# Tuning a minibinder against an ankyrin repeat protein

The target was an ankyrin repeat domain-containing protein from Actinomycetes.

Target sequence: MTEHGPNTQSAQSALSSLRDRAAQGVPGAVEELTGLAAELGDMNELRRLADAGHADATDELIQLASERGDLAELRRLADGGNATATDQLIELATELDDLAELRRLADRGNVTAAEQLAELTAE

Starting binder sequence: SLERFRRNRKLFDSPLKIVRIDGEKYKVRIALYRDRRTGRLYLEIVVIKDGEKYVEIIPLSSQ

Predicted starting complex, target first:
Amino acid sequence: MTEHGPNTQSAQSALSSLRDRAAQGVPGAVEELTGLAAELGDMNELRRLADAGHADATDELIQLASERGDLAELRRLADGGNATATDQLIELATELDDLAELRRLADRGNVTAAEQLAELTAE
Amino acid sequence: SLERFRRNRKLFDSPLKIVRIDGEKYKVRIALYRDRRTGRLYLEIVVIKDGEKYVEIIPLSSQ
């Protein structure tokens, strides 16, 4: 198993090409860029696209953060008002027994976080 | 493989539930994923007990 396969250069070239075409307004380029970034697990590219307002990229970023256990990214998106990120933050915190995160969310009025906290601390 | 990795796209999940069976606590989650390369659907069942994680992946018919 190699950590950096020979396709790393090709992946960068493909991302760069799609990024250029997206900037030029080529139809479909943003969708292709989002899909490739998701396939490659390129968090930075997904974040750039999400910050630019592309909803599909936001969804992919949330999924990737969830899969990687990235509490900080999920928290950032949740605090920015994203309901899906909030749900995923609660799920990850529950999985990890992160009672402090659940308590923070419960204190701010999140009923699901309060329920999960009660269940985790029962008995 | 040394090639590009494919990731599944999560289409649905249940909330992680704390379930009590015979006095023991388990954390249980079910999720549905789509393999981006093949379009194939998978159910993922996750059970966590005492920090040990059990994952069962059940492929669904792709046809």

Every structure and binding effect here was computed, not measured.

## 1. K10->R and L16->V

The binder's K10, on strand 1, lay against target Q63 and hydrogen-bonded to Q88. Its loop residue L16 rested on target T94 and E95. With K10->R and L16->V, the binder appeared in the predictions to bind more tightly.

R10 added a hydrogen bond to target S66, plausibly through arginine's broader head group. V16 sat against target E91 and T94, retaining backbone hydrogen bonds to E91 and Q116. Either mutation could have helped, and both entered the parent sequence, the base for further mutations.

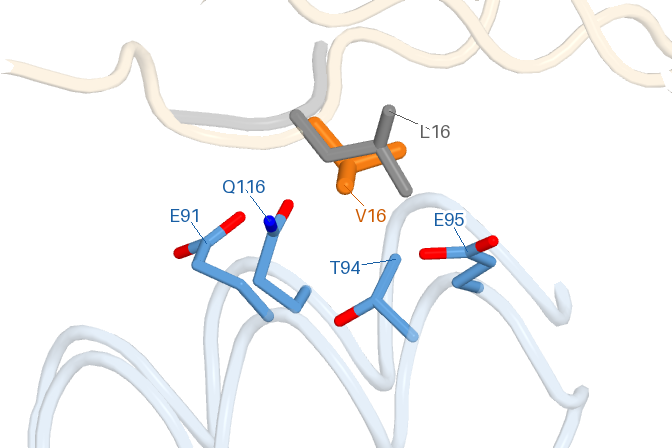
L16->V beside target E91, T94, E95 and Q116, with the old side chain gray, the new one orange and target residues blue. The close-ups each come from a single predicted structure, whose polar contacts are dashed; a bond that most other predictions lack is treated as absent in the text.

## 2. N8->E and R29->K

The backbone of binder loop residue N8 hydrogen-bonded to target Q63, while R29, on strand 3, formed a salt bridge with target E95. With N8->E and R29->K, the modelled binder may well have bound less avidly.

K29 kept the bridge, but E8 let go of Q63. The binder gained contacts at target A38 and L40 while losing hydrogen bonds to Q88. Added negative charge may have suited this acidic surface poorly, though neither mutation was tested alone.

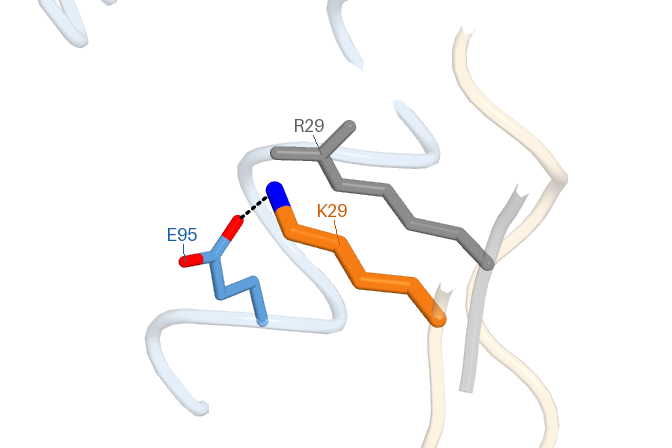
R29->K beside target E95.

## 3. K25->Q and Y33->F

On binder strand 3, K25 formed a salt bridge with target D97, and Y33 grazed target Q63 and E67. The predicted complex bearing K25->Q and Y33->F was likely looser than with the parent sequence.

Q25 only brushed target L120, F33 had no lasting contact, and hydrogen bonds to target Q88 disappeared. Losing either the charge or the hydroxyl could have been responsible.

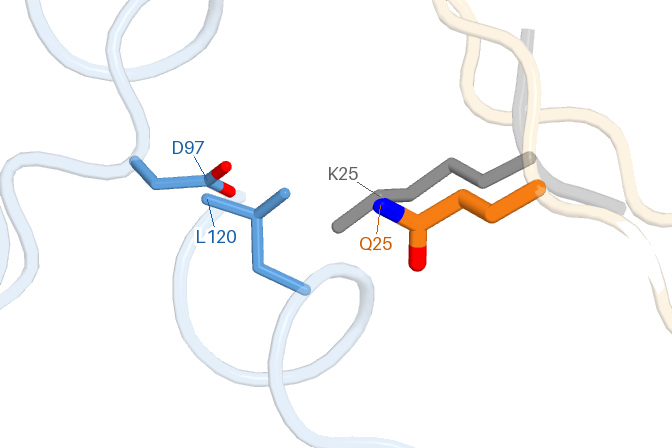
K25->Q with target D97 and L120.

## 4. K27->L

The binder's K27, on strand 3, lay against target E95, hydrogen-bonded to the backbone of T94 and E95, and formed a salt bridge with D97. With K27->L, the modelled binder appeared to bind far less tightly.

It could not be placed reliably on the target. Leucine has no counterpart to lysine's charged tip, which probably anchored the binder at the end of a target helix.

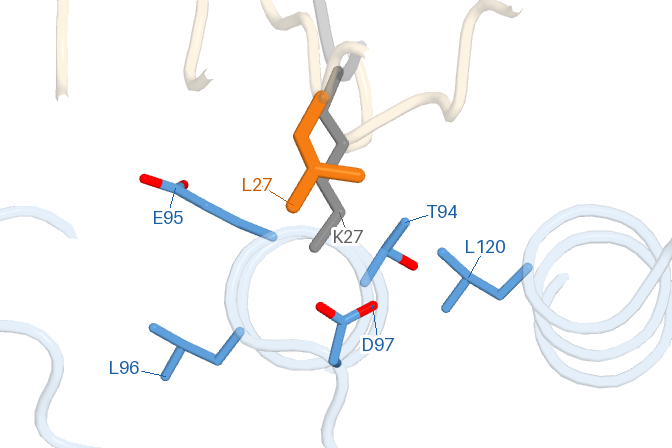
K27->L laid onto the parent's pose, with target T94, E95, L96, D97 and L120.

## 5. I48->Y

I48, on binder strand 4, leaned on target E95. With I48->Y, the binder may well have bound less avidly, according to the prediction.

Y48 still touched E95 and even hydrogen-bonded to it, so the contacts did not explain the decline. The larger ring may have fitted less comfortably.

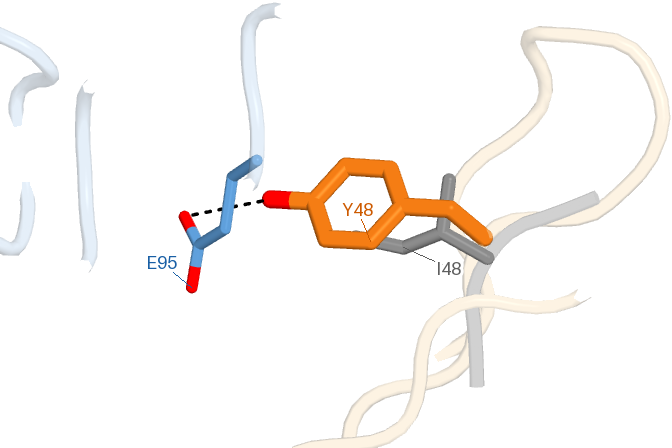
I48->Y beside target E95.

## 6. K27->N and R37->T

Binder K27 held target T94, E95 and D97, while the binder's loop residue R37 paired with target E39. The computed complex bearing K27->N and R37->T was likely much looser than with the parent sequence.

No trustworthy binding arrangement emerged. Asparagine is polar, but was probably too short and lacked the charge to replace lysine. Removing R37 may have contributed.

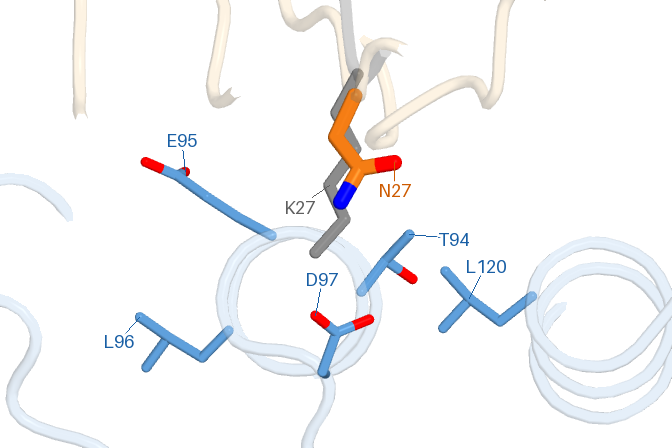
K27->N laid onto the parent's pose, with target T94, E95, L96, D97 and L120.

## 7. R20->V and K27->H

R20, on binder strand 2, rested on target A122 and hydrogen-bonded to the backbone of E119 and A122. Binder K27 gripped the target around D97. With R20->V and K27->H, the binder appeared in the predictions to bind far less tightly.

Its position on the target was again uncertain. Both mutations shortened positive side chains that had reached the target's backbone, so both were plausible causes.

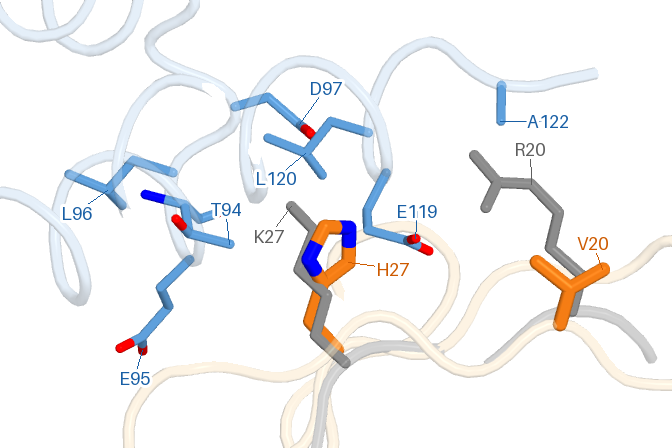
K27->H and R20->V laid onto the parent's pose, with target T94, E95, L96, D97, E119, L120 and A122.

## 8. K27->H

This design changed only binder K27, the partner of target T94, E95 and D97. With K27->H, the modelled binder may well have bound less avidly.

It docked differently, with H27 hydrogen-bonding to target D59 and T84. Histidine, shorter and mostly neutral, apparently could not hold the original site. The milder decline suggested that R20->V had added to the damage in design 7.

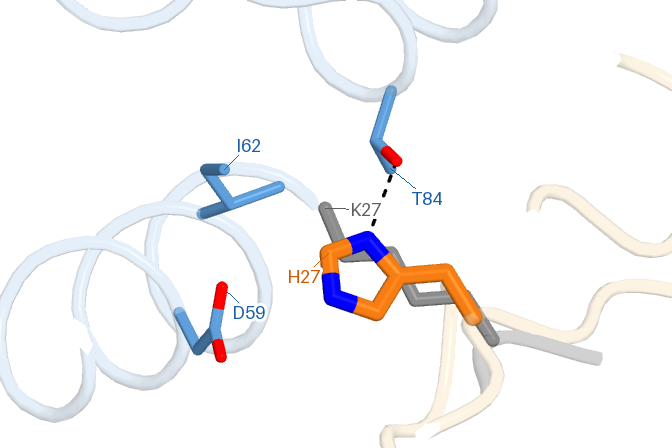
K27->H with target D59, I62 and T84, the parent binder laid onto the new pose.

## 9. R9->N

R9, on binder strand 1, formed salt bridges with target D59 and E60. The predicted complex bearing R9->N was likely far looser than with the parent sequence.

N9 found no stable partner. The binder shifted, picking up target R68 and A38 but losing its backbone hydrogen bonds to target Q63. Arginine's reach and charge probably held this whole stretch in place.

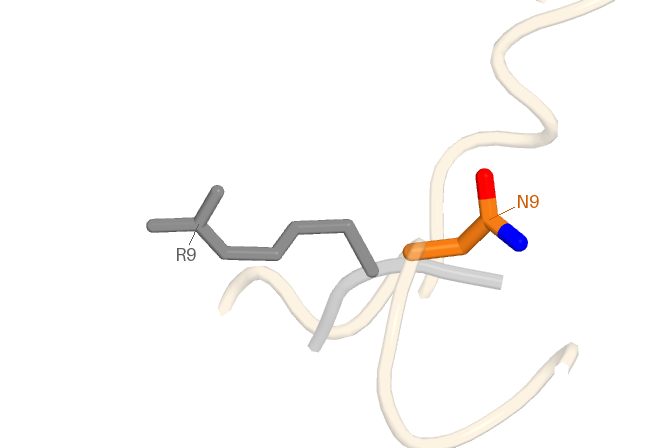
R9->N, the parent binder laid onto the new pose, with no target residue near enough to draw.

## 10. D13->P

D13, also on binder strand 1, hydrogen-bonded to target Q88. With D13->P, the modelled binder appeared to bind less tightly.

P13 made no persistent contact, and the binder moved so that its R10 and R29 paired with target E91. Those salt bridges apparently did not compensate for proline, which lacks a polar side chain and can distort strands.

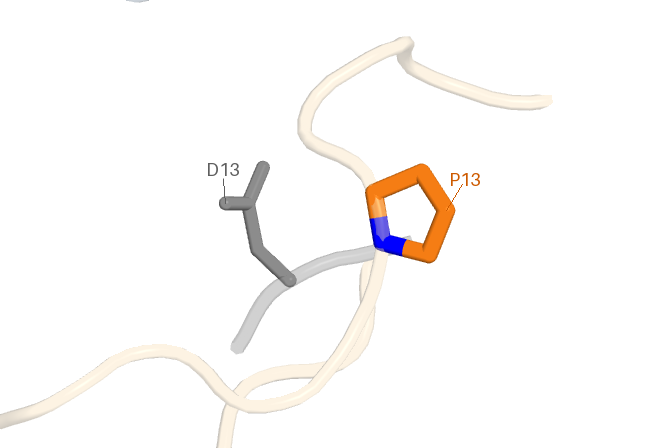
D13->P, the parent binder laid onto the new pose, with no target residue in drawing range.

## 11. K25->I and Y33->R

Binder K25 paired with target D97, and binder Y33 lightly touched target Q63 and E67. With K25->I and Y33->R, the binder may well have bound less avidly in the prediction.

The pose shifted. I25 merely skimmed target L120, R33 found no consistent partner, and binder R9 lost its bridge to target E60. Positive charge seemed to matter by placement, although the mutations' effects could not be separated here.

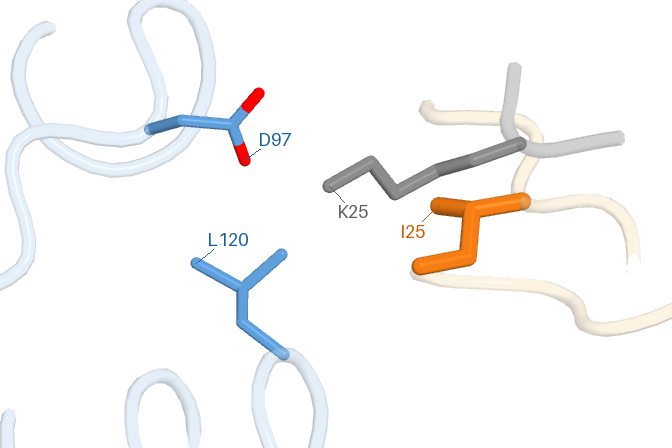
K25->I with target D97 and L120.

## 12. N8->G

The binder's loop residue N8 met target Q63 through a backbone hydrogen bond. The computed complex bearing N8->G was likely tighter than with the parent sequence.

G8 preserved that bond, and binder R36 gained contact with target E39. Glycine may have eased a loop shape less accessible to asparagine or glutamate. This design became the parent sequence.

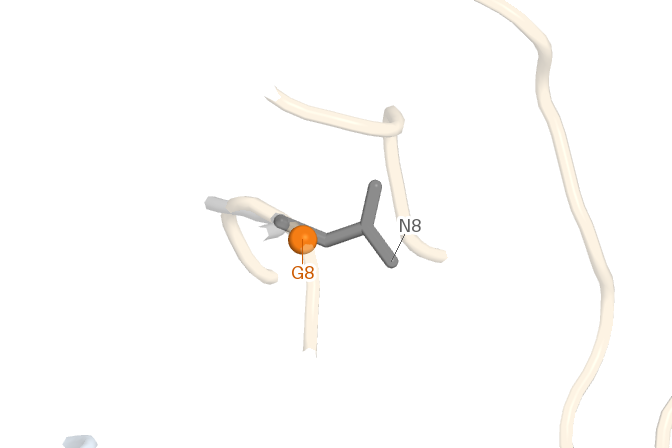
N8->G, with no target residue close enough to draw.

## 13. K53->A

K53, on binder strand 5, made only glancing contact with target E95. With K53->A, the modelled binder appeared to bind less tightly.

A53 had no regular contact with the target. Opposite charges attract at a distance, so even a loosely engaged lysine may have been useful.

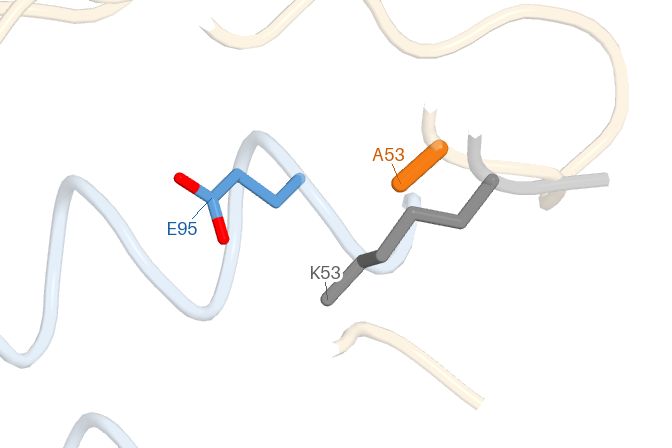
K53->A with target E95.

## 14. D13->Q

Binder D13 was still hydrogen-bonded to target Q88. With D13->Q, the binder may well have bound more avidly, according to the prediction.

Q13 bonded to the same partner, so contacts alone did not explain the gain. Unlike proline, glutamine may have relieved repulsion near target E91 while preserving the hydrogen bond. The mutation joined the parent sequence.

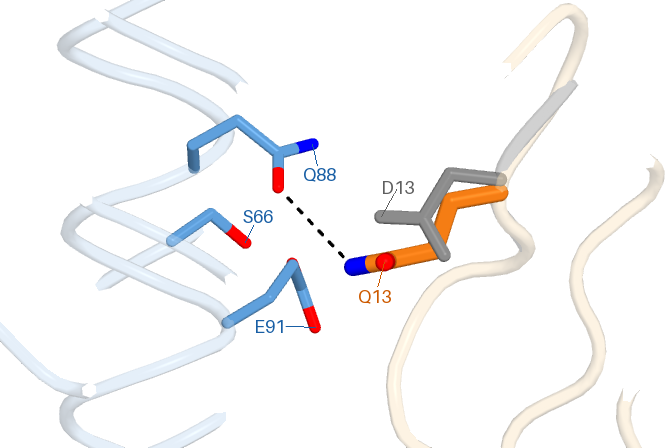
D13->Q with target S66, Q88 and E91.

## 15. R6->T and R37->Q

The binder's loop residues R6 and R37 both engaged target E39, R6 by hydrogen-bonding to its backbone and R37 through a salt bridge. The predicted complex bearing R6->T and R37->Q was likely about as tight as with the parent sequence.

T6 lost its hold, and Q37 scarcely reached E39, suggesting that this patch contributed little. The parent sequence was retained.

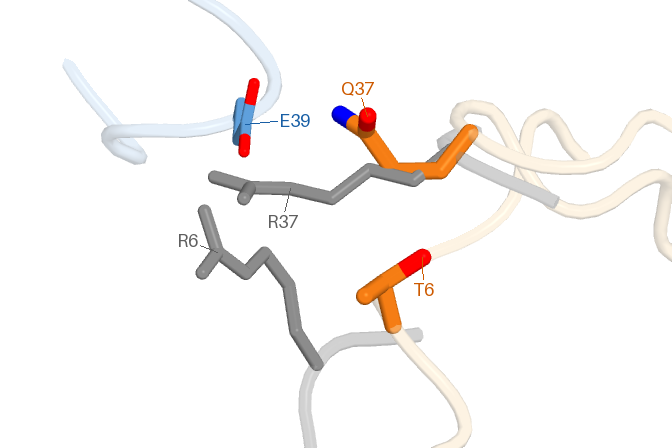
R37->Q and R6->T with target E39.

## 16. I18->R

I18, on binder strand 2, nestled against target E119 and L120. With I18->R, the modelled binder appeared to bind far less tightly.

R18 still touched L120 and formed a salt bridge with target D97, but binder R20 lost its hydrogen bond to the target backbone at E119. Compact hydrophobic packing was probably worth more here than another charge pair.

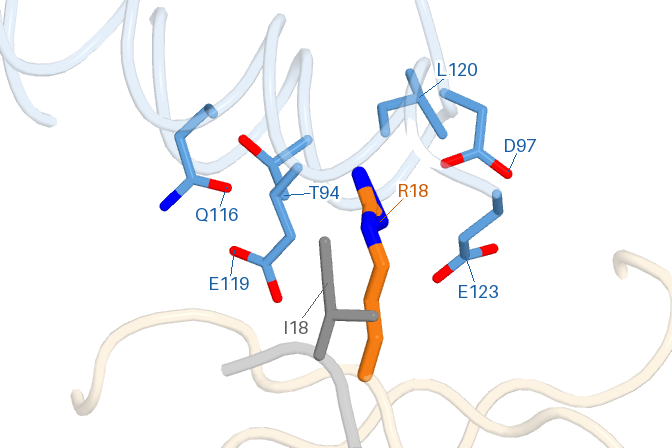
I18->R with target T94, D97, Q116, E119, L120 and E123.

## 17. Y33->R

In the current parent sequence, binder Y33 hydrogen-bonded to target E67. With Y33->R, the binder may well have bound much less avidly in the prediction.

R33 formed a salt bridge with E67, and binder R20 gained a hydrogen bond to the backbone of target L120, but binder R10 lost target S66. These exchanges did not readily explain so large a drop. Arginine may have disturbed neighbours that tyrosine had supported.

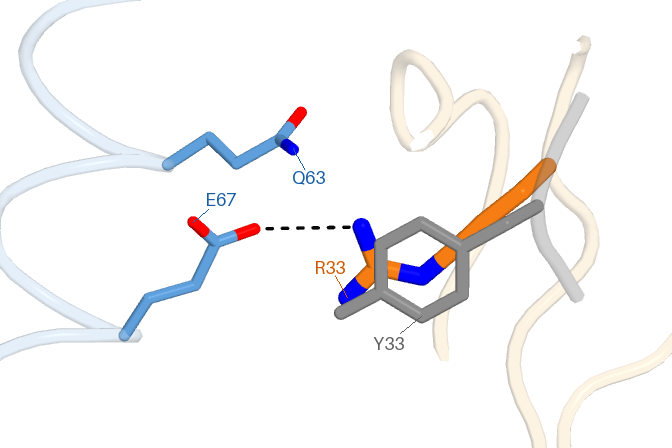
Y33->R with target Q63 and E67.

## 18. R10->N and I48->N

Binder R10 held target Q63, S66 and Q88, while binder I48 rested on target E95. The computed complex bearing R10->N and I48->N was likely far looser than with the parent sequence.

N10 retained only Q63, and N48 hardly reached E95. Binder Y33 lost its bond to target E67, although binder R9 gained target D56. Lost reach at position 10, lost packing at 48, or both could account for the result.

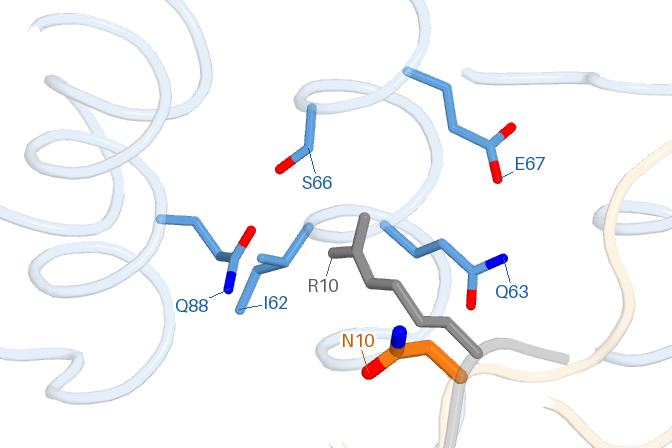
R10->N with target I62, Q63, S66, E67 and Q88.

## 19. Y54->F

Y54, on binder strand 5, had no sustained contact with the target. With Y54->F, the modelled binder appeared to bind about as tightly.

F54 was equally uninvolved, so the hydroxyl was probably dispensable. The mutation was not carried forward.

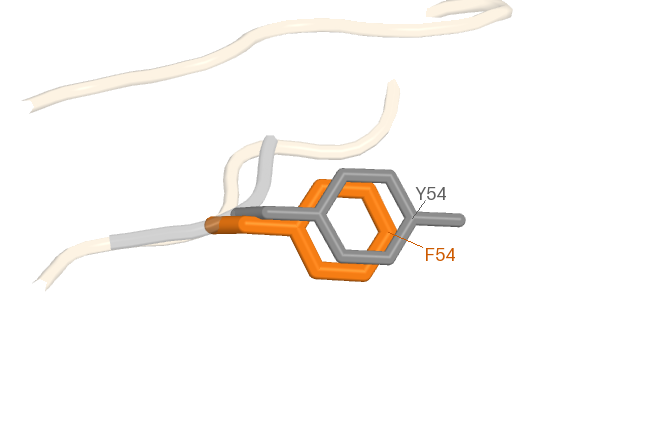
Y54->F, with no target residue close enough to draw.

## What the target wants from a binder

Design 14 was the best overall. It carried K10->R, L16->V, N8->G and D13->Q, and its predicted binding was far better than the starting binder's, with a confidently modelled interface.

Final sequence: SLERFRRGRRLFQSPVKIVRIDGEKYKVRIALYRDRRTGRLYLEIVVIKDGEKYVEIIPLSSQ

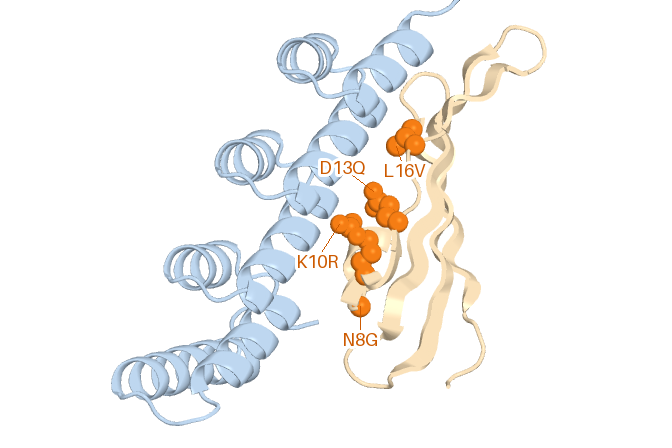
The whole final complex, with the target pale blue, the binder pale orange and side chains that differ from the start as orange spheres.

The predictions favored long, positive side chains at particular places along this acidic target. The clearest cases were binder K27, against target T94, E95 and D97, and binder R9, against target D59 and E60. Binder K53 also helped near target E95. Evidence from paired mutations supported the binder's R10, reaching target S66 and Q88, and its R20, reaching the target backbone at E119 and A122.

Between those charges, the predictions favored compact hydrophobic residues: binder I18 against target E119 and L120, binder I48 against target E95, and possibly binder V16. They also preferred glycine at binder position 8, whose backbone met target Q63, neutral glutamine at 13 facing target Q88, and tyrosine at 33 facing target E67. The binder's R6, R37 and Y54 seemed more forgiving.

The changes to avoid in the binder were replacing K27 or R9 with shorter, uncharged residues, putting proline in strand 1, enlarging I48, and introducing arginine at 18 or 33. A new salt bridge or hydrogen bond was not, by itself, enough to improve predicted binding.